Minibinder variants against an Lsr2 family protein from Gordonia

This site on a Gordonia Lsr2 family protein poses a mixed chemical problem. A strand carries two tryptophans, a nearby helix presents acidic side chains beside aliphatic ones, and polar backbone groups lie along the strand and an adjoining loop. A binder has to cover the greasy surface while compensating the polar groups for any water it displaces.

Target sequence: MTFVDDLDGRELDPQDAQTVSWSWLGVDYELDVSSANLDKIEQGKVTVAKLLKASTRVGGRRRSPSARTKTNSGGSGPSVNASIREWAADNGYEVSARGRIPNDVVEAYNAAH

Starting minibinder, 77 residues: SMLYYAFKAFAVAMYAIIKELRRRGYDVRELTSRFIRYLIMLQHYPYAGPREARRQARQMIGLEREMIRLVRRILAQ

Folding the sequences together gives this model.
Amino acid sequence: MTFVDDLDGRELDPQDAQTVSWSWLGVDYELDVSSANLDKIEQGKVTVAKLLKASTRVGGRRRSPSARTKTNSGGSGPSVNASIREWAADNGYEVSARGRIPNDVVEAYNAAH
Amino acid sequence: SMLYYAFKAFAVAMYAIIKELRRRGYDVRELTSRFIRYLIMLQHYPYAGPREARRQARQMIGLEREMIRLVRRILAQ
């Protein structure tokens, strides 16, 4: 099995591959990166959105078979909420199709944008 | 804000510490995990309102203390 750098998709030398763990908003994540990309992360050069997209959720609730994450209204107007719900589904958050978007999800969205 | 600059200075110092500990062969995985969370919070801090900023600052200070404790533990081993 070949290791792949989760940030840039390039093949990793097994000697250079590093598995990085992190957590955010109560969810644990993991990704494989080269030493160079780990250095970028540690310098603060990688956004939360990029880390979330590249990471695999571990021990969280994202693997739920609830593929029907529906749109919700939450703290803002409906058109903005549709964008937030779509982003949340792509980024490992469980959001309901109706009602308020949880504040932690809205905060995560705002942090990424 | 003066707190924001202090948090950034801590991040610069901790980055250097983590690189040196890793170079020396210490296991920095737990420390690095805490540091990544700190960097994420640092990215959000300038955009928080006053009440949220106070809560975030408290959490960041707690993480700083935890990271310092981890460094001490690593060096005592």

All structures and binding changes described here come from computational prediction, and none is a laboratory measurement.

In the starting design, Y15, K19 and R22 on the binder's first helix face the target's acidic patch, D39 and E42. The binder's second helix runs across target W22 and W24 and reaches the loop at V46. Each variant is made from the parent sequence, meaning the best design up to that point, and is compared with it.

1. In a word, the prediction for I to A at position 40 is worse, and by a wide margin. Binder I40, on the second helix, rests against target W22, W24 and V48, whereas the alanine variant cannot be placed reliably on the target. In this parent sequence, the larger side chain probably supplies packing that holds the helix in position. I40 stays.

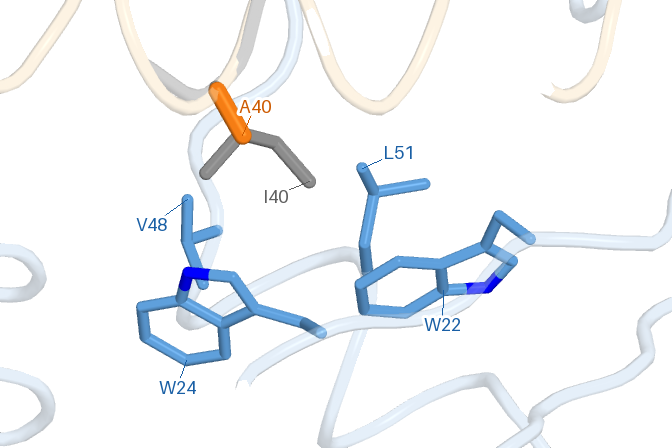
I to A at position 40, overlaid on the parent pose, with the old side chain in gray, the new one in orange and target W22, W24, V48 and L51 in blue. The close-ups each come from a single predicted structure, whose polar contacts are dashed; a bond that most other predictions lack is treated as absent in the text.

2. Swapping Q to H at position 43 is expected to leave a much weaker binder. Binder Q43 hydrogen bonds to the backbone of target V46, and with histidine no dependable complex emerges. Histidine can also form hydrogen bonds, but its rigid ring may not match the reach and angle of the glutamine amide. The mutation is dropped.

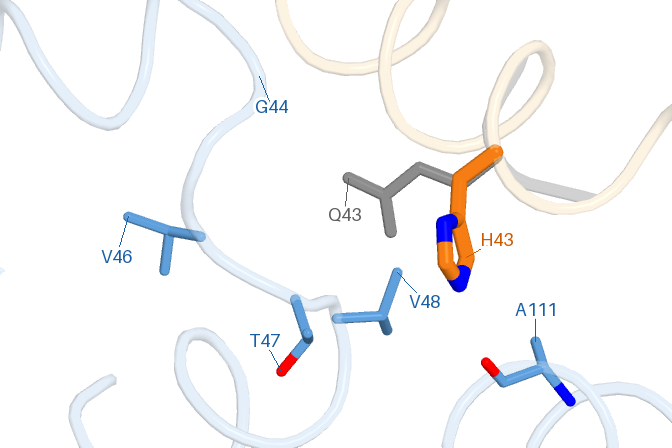
Q to H at position 43, overlaid on the parent pose, with target G44, V46, T47 and V48.

3. The variant with H to E at position 44 should, by prediction, bind far less tightly than the parent sequence. Binder H44 lies against target W24, while the glutamate variant has no clear docking position. A likely cause is the cost of putting a carboxylate beside a largely nonpolar indole. The parent sequence stands.

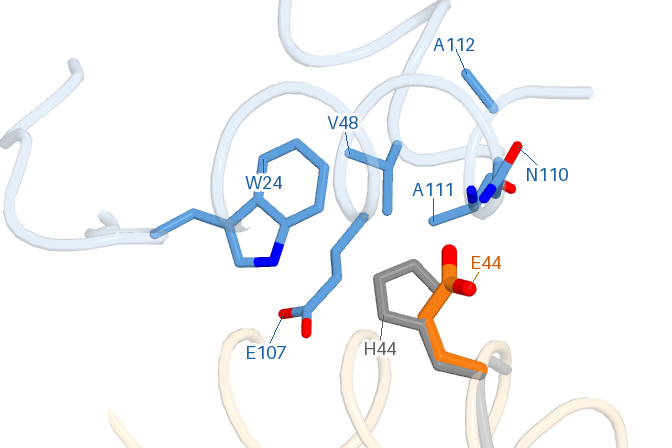
H to E at position 44, overlaid on the parent pose, with target W24 and V48.

4. The variant with S to H at position 33, set against the parent sequence, is a far weaker predicted binder. The hydroxyl of binder S33 hydrogen bonds to the backbone of target S21. With histidine, the binder's placement becomes uncertain, suggesting that a ring fits poorly so close to the strand. S33 is retained.

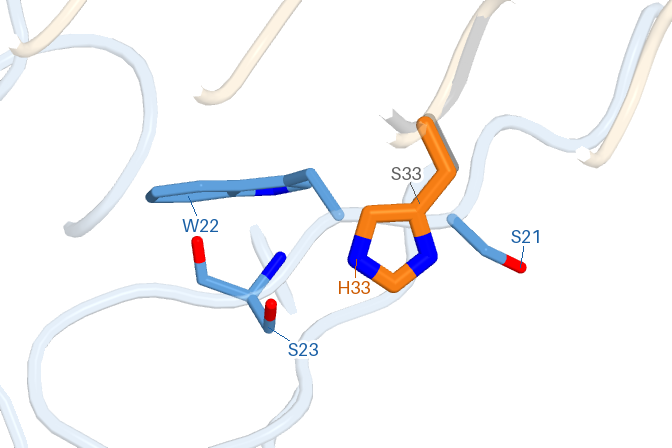
S to H at position 33, overlaid on the parent pose, with target S21, W22 and S23.

5. Consider T to V at position 32. Relative to the parent sequence, computed affinity is sharply lowered. Binder T32 only grazes target E42, yet exchanging its hydroxyl for a methyl leaves no trustworthy binding arrangement. That slight contact does not explain so large an effect. T32 stays.

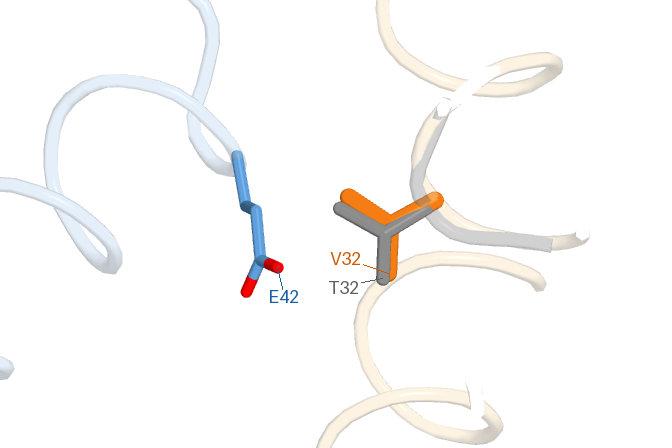
T to V at position 32, overlaid on the parent pose, with target E42.

6. For F to H at position 35 together with H to V at position 44, the one-word prediction is better. Binder H35 lies against target E42 as the phenylalanine does, and V44 touches target W24 more lightly than the histidine it replaces. The binder shifts, bringing its Q43 against target T47. A polar ring may suit the glutamate, and a nonpolar side chain the tryptophan, but neither mutation is tested alone. Both enter the parent sequence.

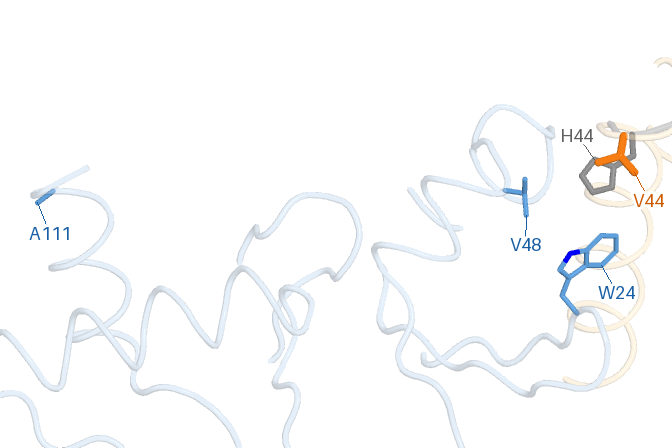
H to V at position 44, with target W24 and V48.

7. Changing I to Y at position 36 is predicted to leave the binder much weaker. Binder I36 sits against target W22 and I41, between the strand and the helix. The tyrosine variant finds no convincing fit, plausibly because a long ring with a polar tip is too much for this nonpolar space. I36 is kept.

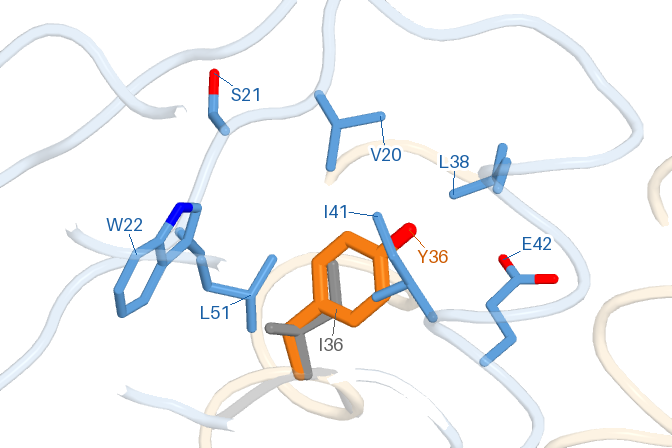
I to Y at position 36, overlaid on the parent pose, with target V20, W22, L38 and I41.

8. The variant with K to R at position 19 and R to K at position 22 is expected to bind far less tightly than the parent sequence. Binder K19 and R22 form salt bridges with target D39 and E42, respectively. The exchange preserves charge, yet the modelled complex becomes unreliable. Side-chain length and bonding geometry may therefore matter at one or both positions. Neither mutation is kept.

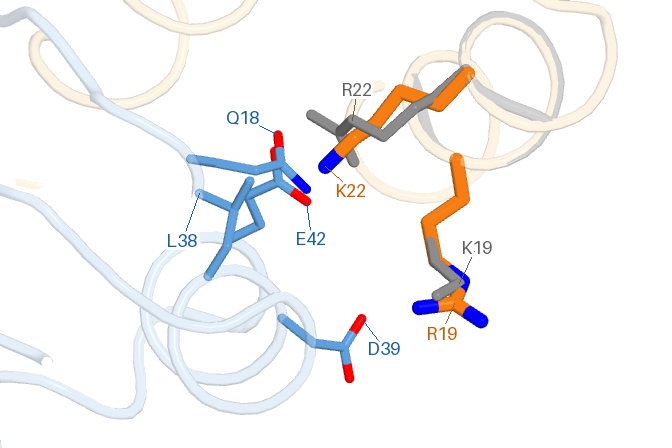
K to R at position 19 and R to K at position 22, overlaid on the parent pose, with target L38, D39 and E42.

9. Set against the parent sequence, the variant with R to D at position 37 is a far stronger predicted binder. Binder R37 leans on target W24, whereas D37 hydrogen bonds to the backbone of target S23. As the binder repositions, its S33 gains a hydrogen bond to target S21, its I36 reaches target V20, and its Q43 meets target V48. Binder M41 gives up its packing against W24. The short carboxylate, well suited to accepting a bond from a backbone amide, plausibly aligns the helix with the strand. D37 is carried forward.

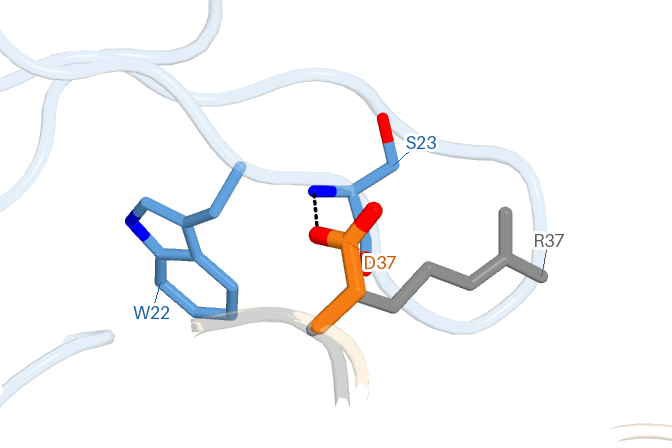
R to D at position 37, with the earlier binder overlaid on the new pose, beside target W22 and S23.

10. Consider H to R at position 35. Predicted affinity falls far below that of the parent sequence. Binder H35 rests against target E42, while arginine hydrogen bonds to that residue's backbone and binder T32 gains contact with it. However, binder Y15 loses its packing against target D39 and its hydrogen bond to target Q43, and binder I36 loses target V20. The new bond seems to come at the expense of the surrounding fit. H35 stays.

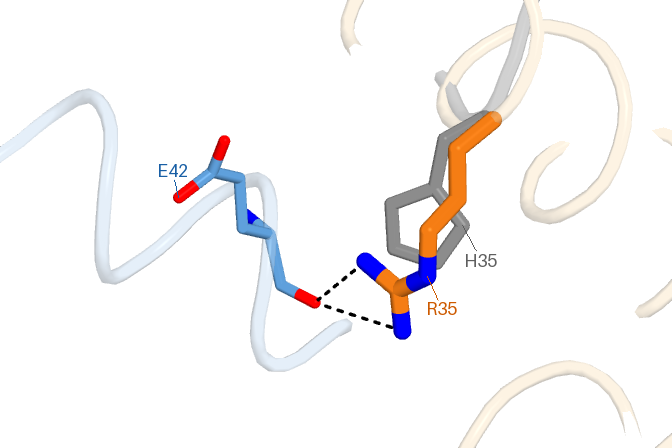
H to R at position 35, with target E42.

11. Summed up briefly, Q to T at position 43 with Y to R at position 47 is predicted to be much worse. Binder Q43 now hydrogen bonds to the backbones of target V46 and V48 and lies against T47 and V48. Threonine keeps only the V48 packing, and binder I36 parts from target V20. Neither residue at binder position 47 makes a lasting target contact. Threonine's short reach is thus the likelier cause, although the pair is not separated. Both mutations are dropped.

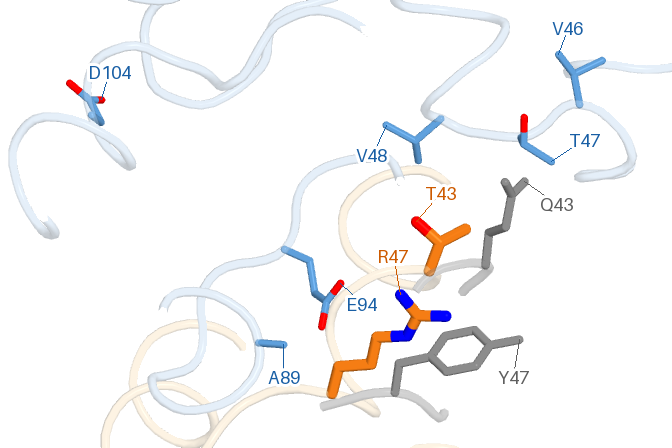
Q to T at position 43 and Y to R at position 47, with target V46, T47 and V48.

12. Swapping T to R at position 32 is expected to leave a weaker binder. Binder T32 only brushes target L38 and E42, while arginine presses against both and hydrogen bonds to target Q18. The binder also moves, separating its H35 from target E42 and its I36 from target V20. Added contact at the edge may be pulling more central residues out of place. The parent sequence is unchanged.

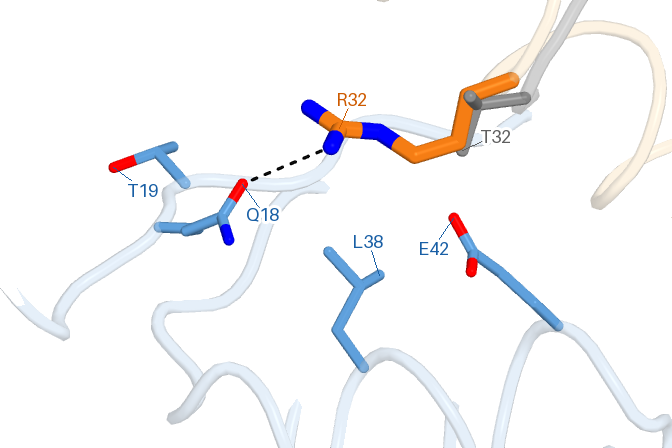
T to R at position 32, with target Q18, L38 and E42.

13. The variant with I to A at position 40, made in the current parent sequence, is predicted to bind more tightly than that parent. Binder I40 contacts target W22, W24, V48 and L51, and alanine keeps just the tryptophans. The pose adjusts, and binder S33 loses its added hydrogen bond to target S21 while retaining the backbone one. The same mutation is strongly unfavorable in variant 1, which lacks H35, D37 and V44. With those present, the helix may be anchored well enough for a small side chain to let it settle against the strand. A40 is carried forward.

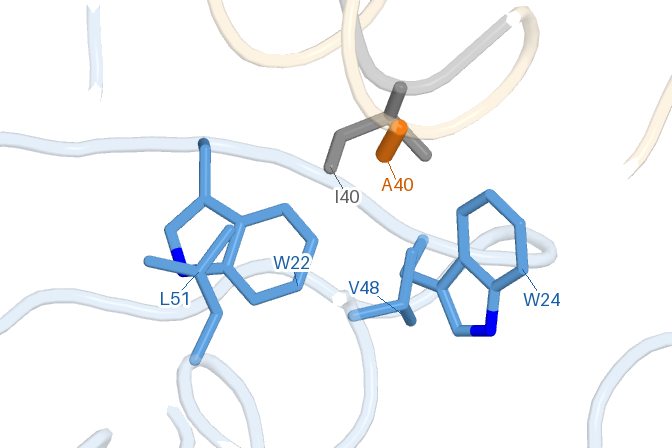
I to A at position 40, with target W22, W24, V48 and L51.

14. The variant with A to E at position 40 and Y to H at position 47, set against the parent sequence, is a much weaker binder as modelled. Binder A40 faces target W22 and W24, while Y47 has no consistent partner. The variant has no well-defined bound position. Burying a charge against the tryptophans is the probable difficulty, though a contribution from H47 cannot be excluded. Neither mutation is retained.

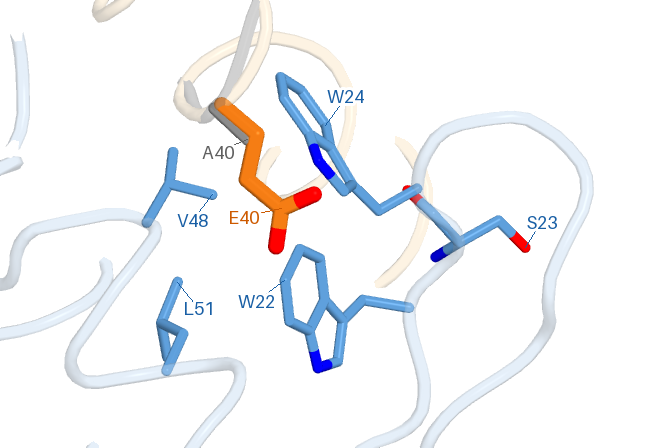
A to E at position 40, overlaid on the parent pose, with target W22, W24, V48 and L51.

15. Consider R to Q at position 22 with I to Y at position 36. Relative to the parent sequence, expected affinity is greatly lowered. Binder R22 pairs with target E42, and I36 nestles against target V20, W22 and I41. With both replaced, no credible docking remains. Tyrosine alone is damaging in variant 7 and may suffice here, so the cost of removing the salt bridge is unresolved. The parent sequence stands.

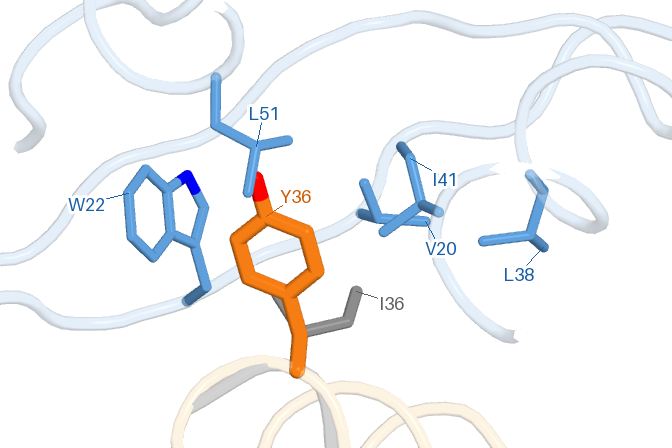
I to Y at position 36, overlaid on the parent pose, with target V20, W22 and I41.

16. In short, the computed verdict on H to F at position 35 with A to T at position 40 is far worse. Binder H35 contacts target E42 and A40 contacts the target tryptophans, but the variant's position cannot be established. Phenylalanine removes a polar neighbor of the glutamate, and threonine brings a branched, hydroxyl-bearing side chain to an aromatic surface. Either or both could be responsible, and both are dropped.

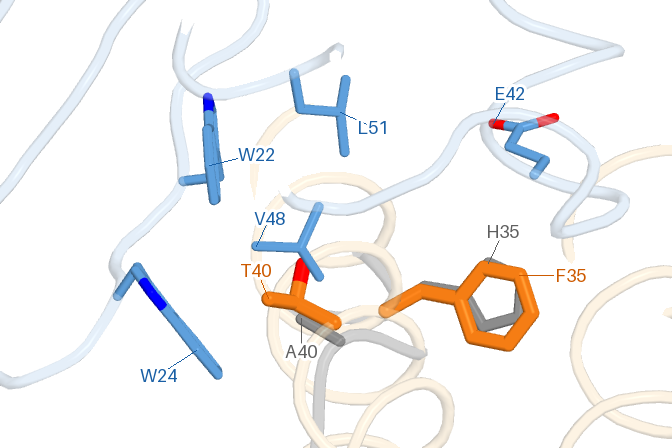
H to F at position 35 and A to T at position 40, overlaid on the parent pose, with target W22, W24 and E42.

17. Changing M to F at position 41 is predicted to leave an about equally good binder. Binder M41 skims target W24, and phenylalanine packs against it more fully. The added aromatic contact brings no clear benefit, which suggests that this position is peripheral. M41 stays.

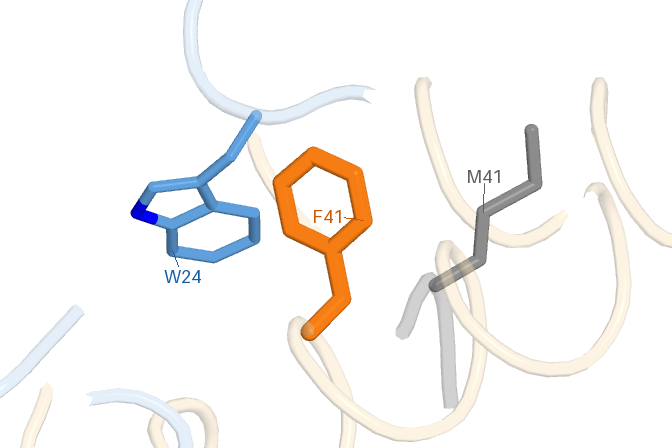
M to F at position 41, with target W24.

18. The variant with S to T at position 33 is expected to bind about as well as the parent sequence. Both side chains hydrogen bond to the backbone of target S21. Threonine adds packing against S21, while binder I36 loses touch with target V20. Together with the histidine result, this points to a small hydroxyl-bearing side chain as the useful feature. S33 stays.

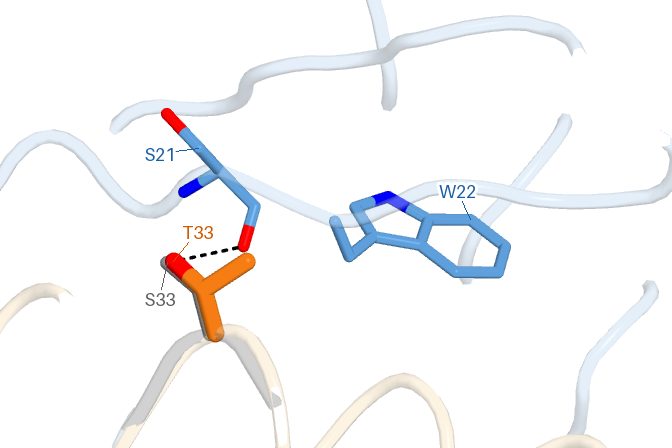
S to T at position 33, with the earlier binder overlaid on the new pose, beside target S21 and W22.

The best design overall is variant 13, which is predicted to bind far better than the start and has a confidently modelled interface. It carries F to H at position 35, R to D at position 37, I to A at position 40 and H to V at position 44.

Final sequence: SMLYYAFKAFAVAMYAIIKELRRRGYDVRELTSRHIDYLAMLQVYPYAGPREARRQARQMIGLEREMIRLVRRILAQ

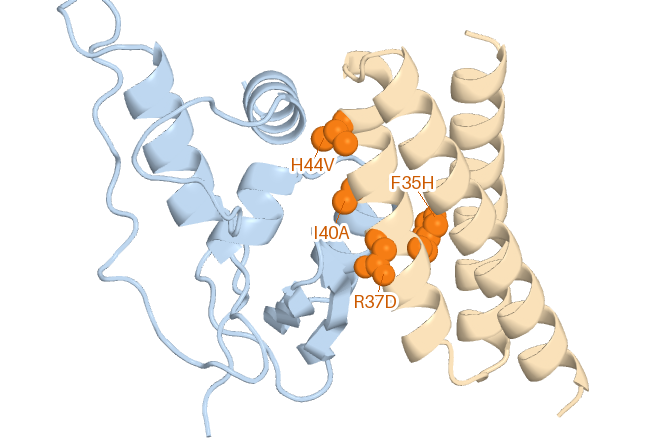
The whole final complex, with the target in pale blue, the binder in pale orange and the side chains that differ from the start as orange spheres.

The predictions favor a binder helix that hydrogen bonds to the target's backbone on either side of a compact nonpolar contact. Along the strand, that means serine or threonine at binder position 33 for target S21, and aspartate at 37 for target S23. On the other side, glutamine at 43 reaches target V46 and V48. Between them, the preferred binder residues are isoleucine at 36, against target V20, W22 and I41, and alanine at 40, against the tryptophans. Alanine is favored only in the background containing H35, D37 and V44, so size at position 40 is worth retesting whenever the pose moves.

At the target's acidic helix, the favored design keeps binder Y15 and K19 on D39, with R22, H35 and L39 on E42. Beside target W24, it has valine at 44 and accepts methionine or phenylalanine at 41. The predictions argue against bulky rings at binder positions 33 and 36, glutamate at 44 and probably at 40, valine or arginine at 32, arginine at 35, replacing Q43, and exchanging the basic residues at 19 and 22. They also favor judging any new contact by what it does to the rest of the interface, since an added hydrogen bond can come with a poorer overall fit.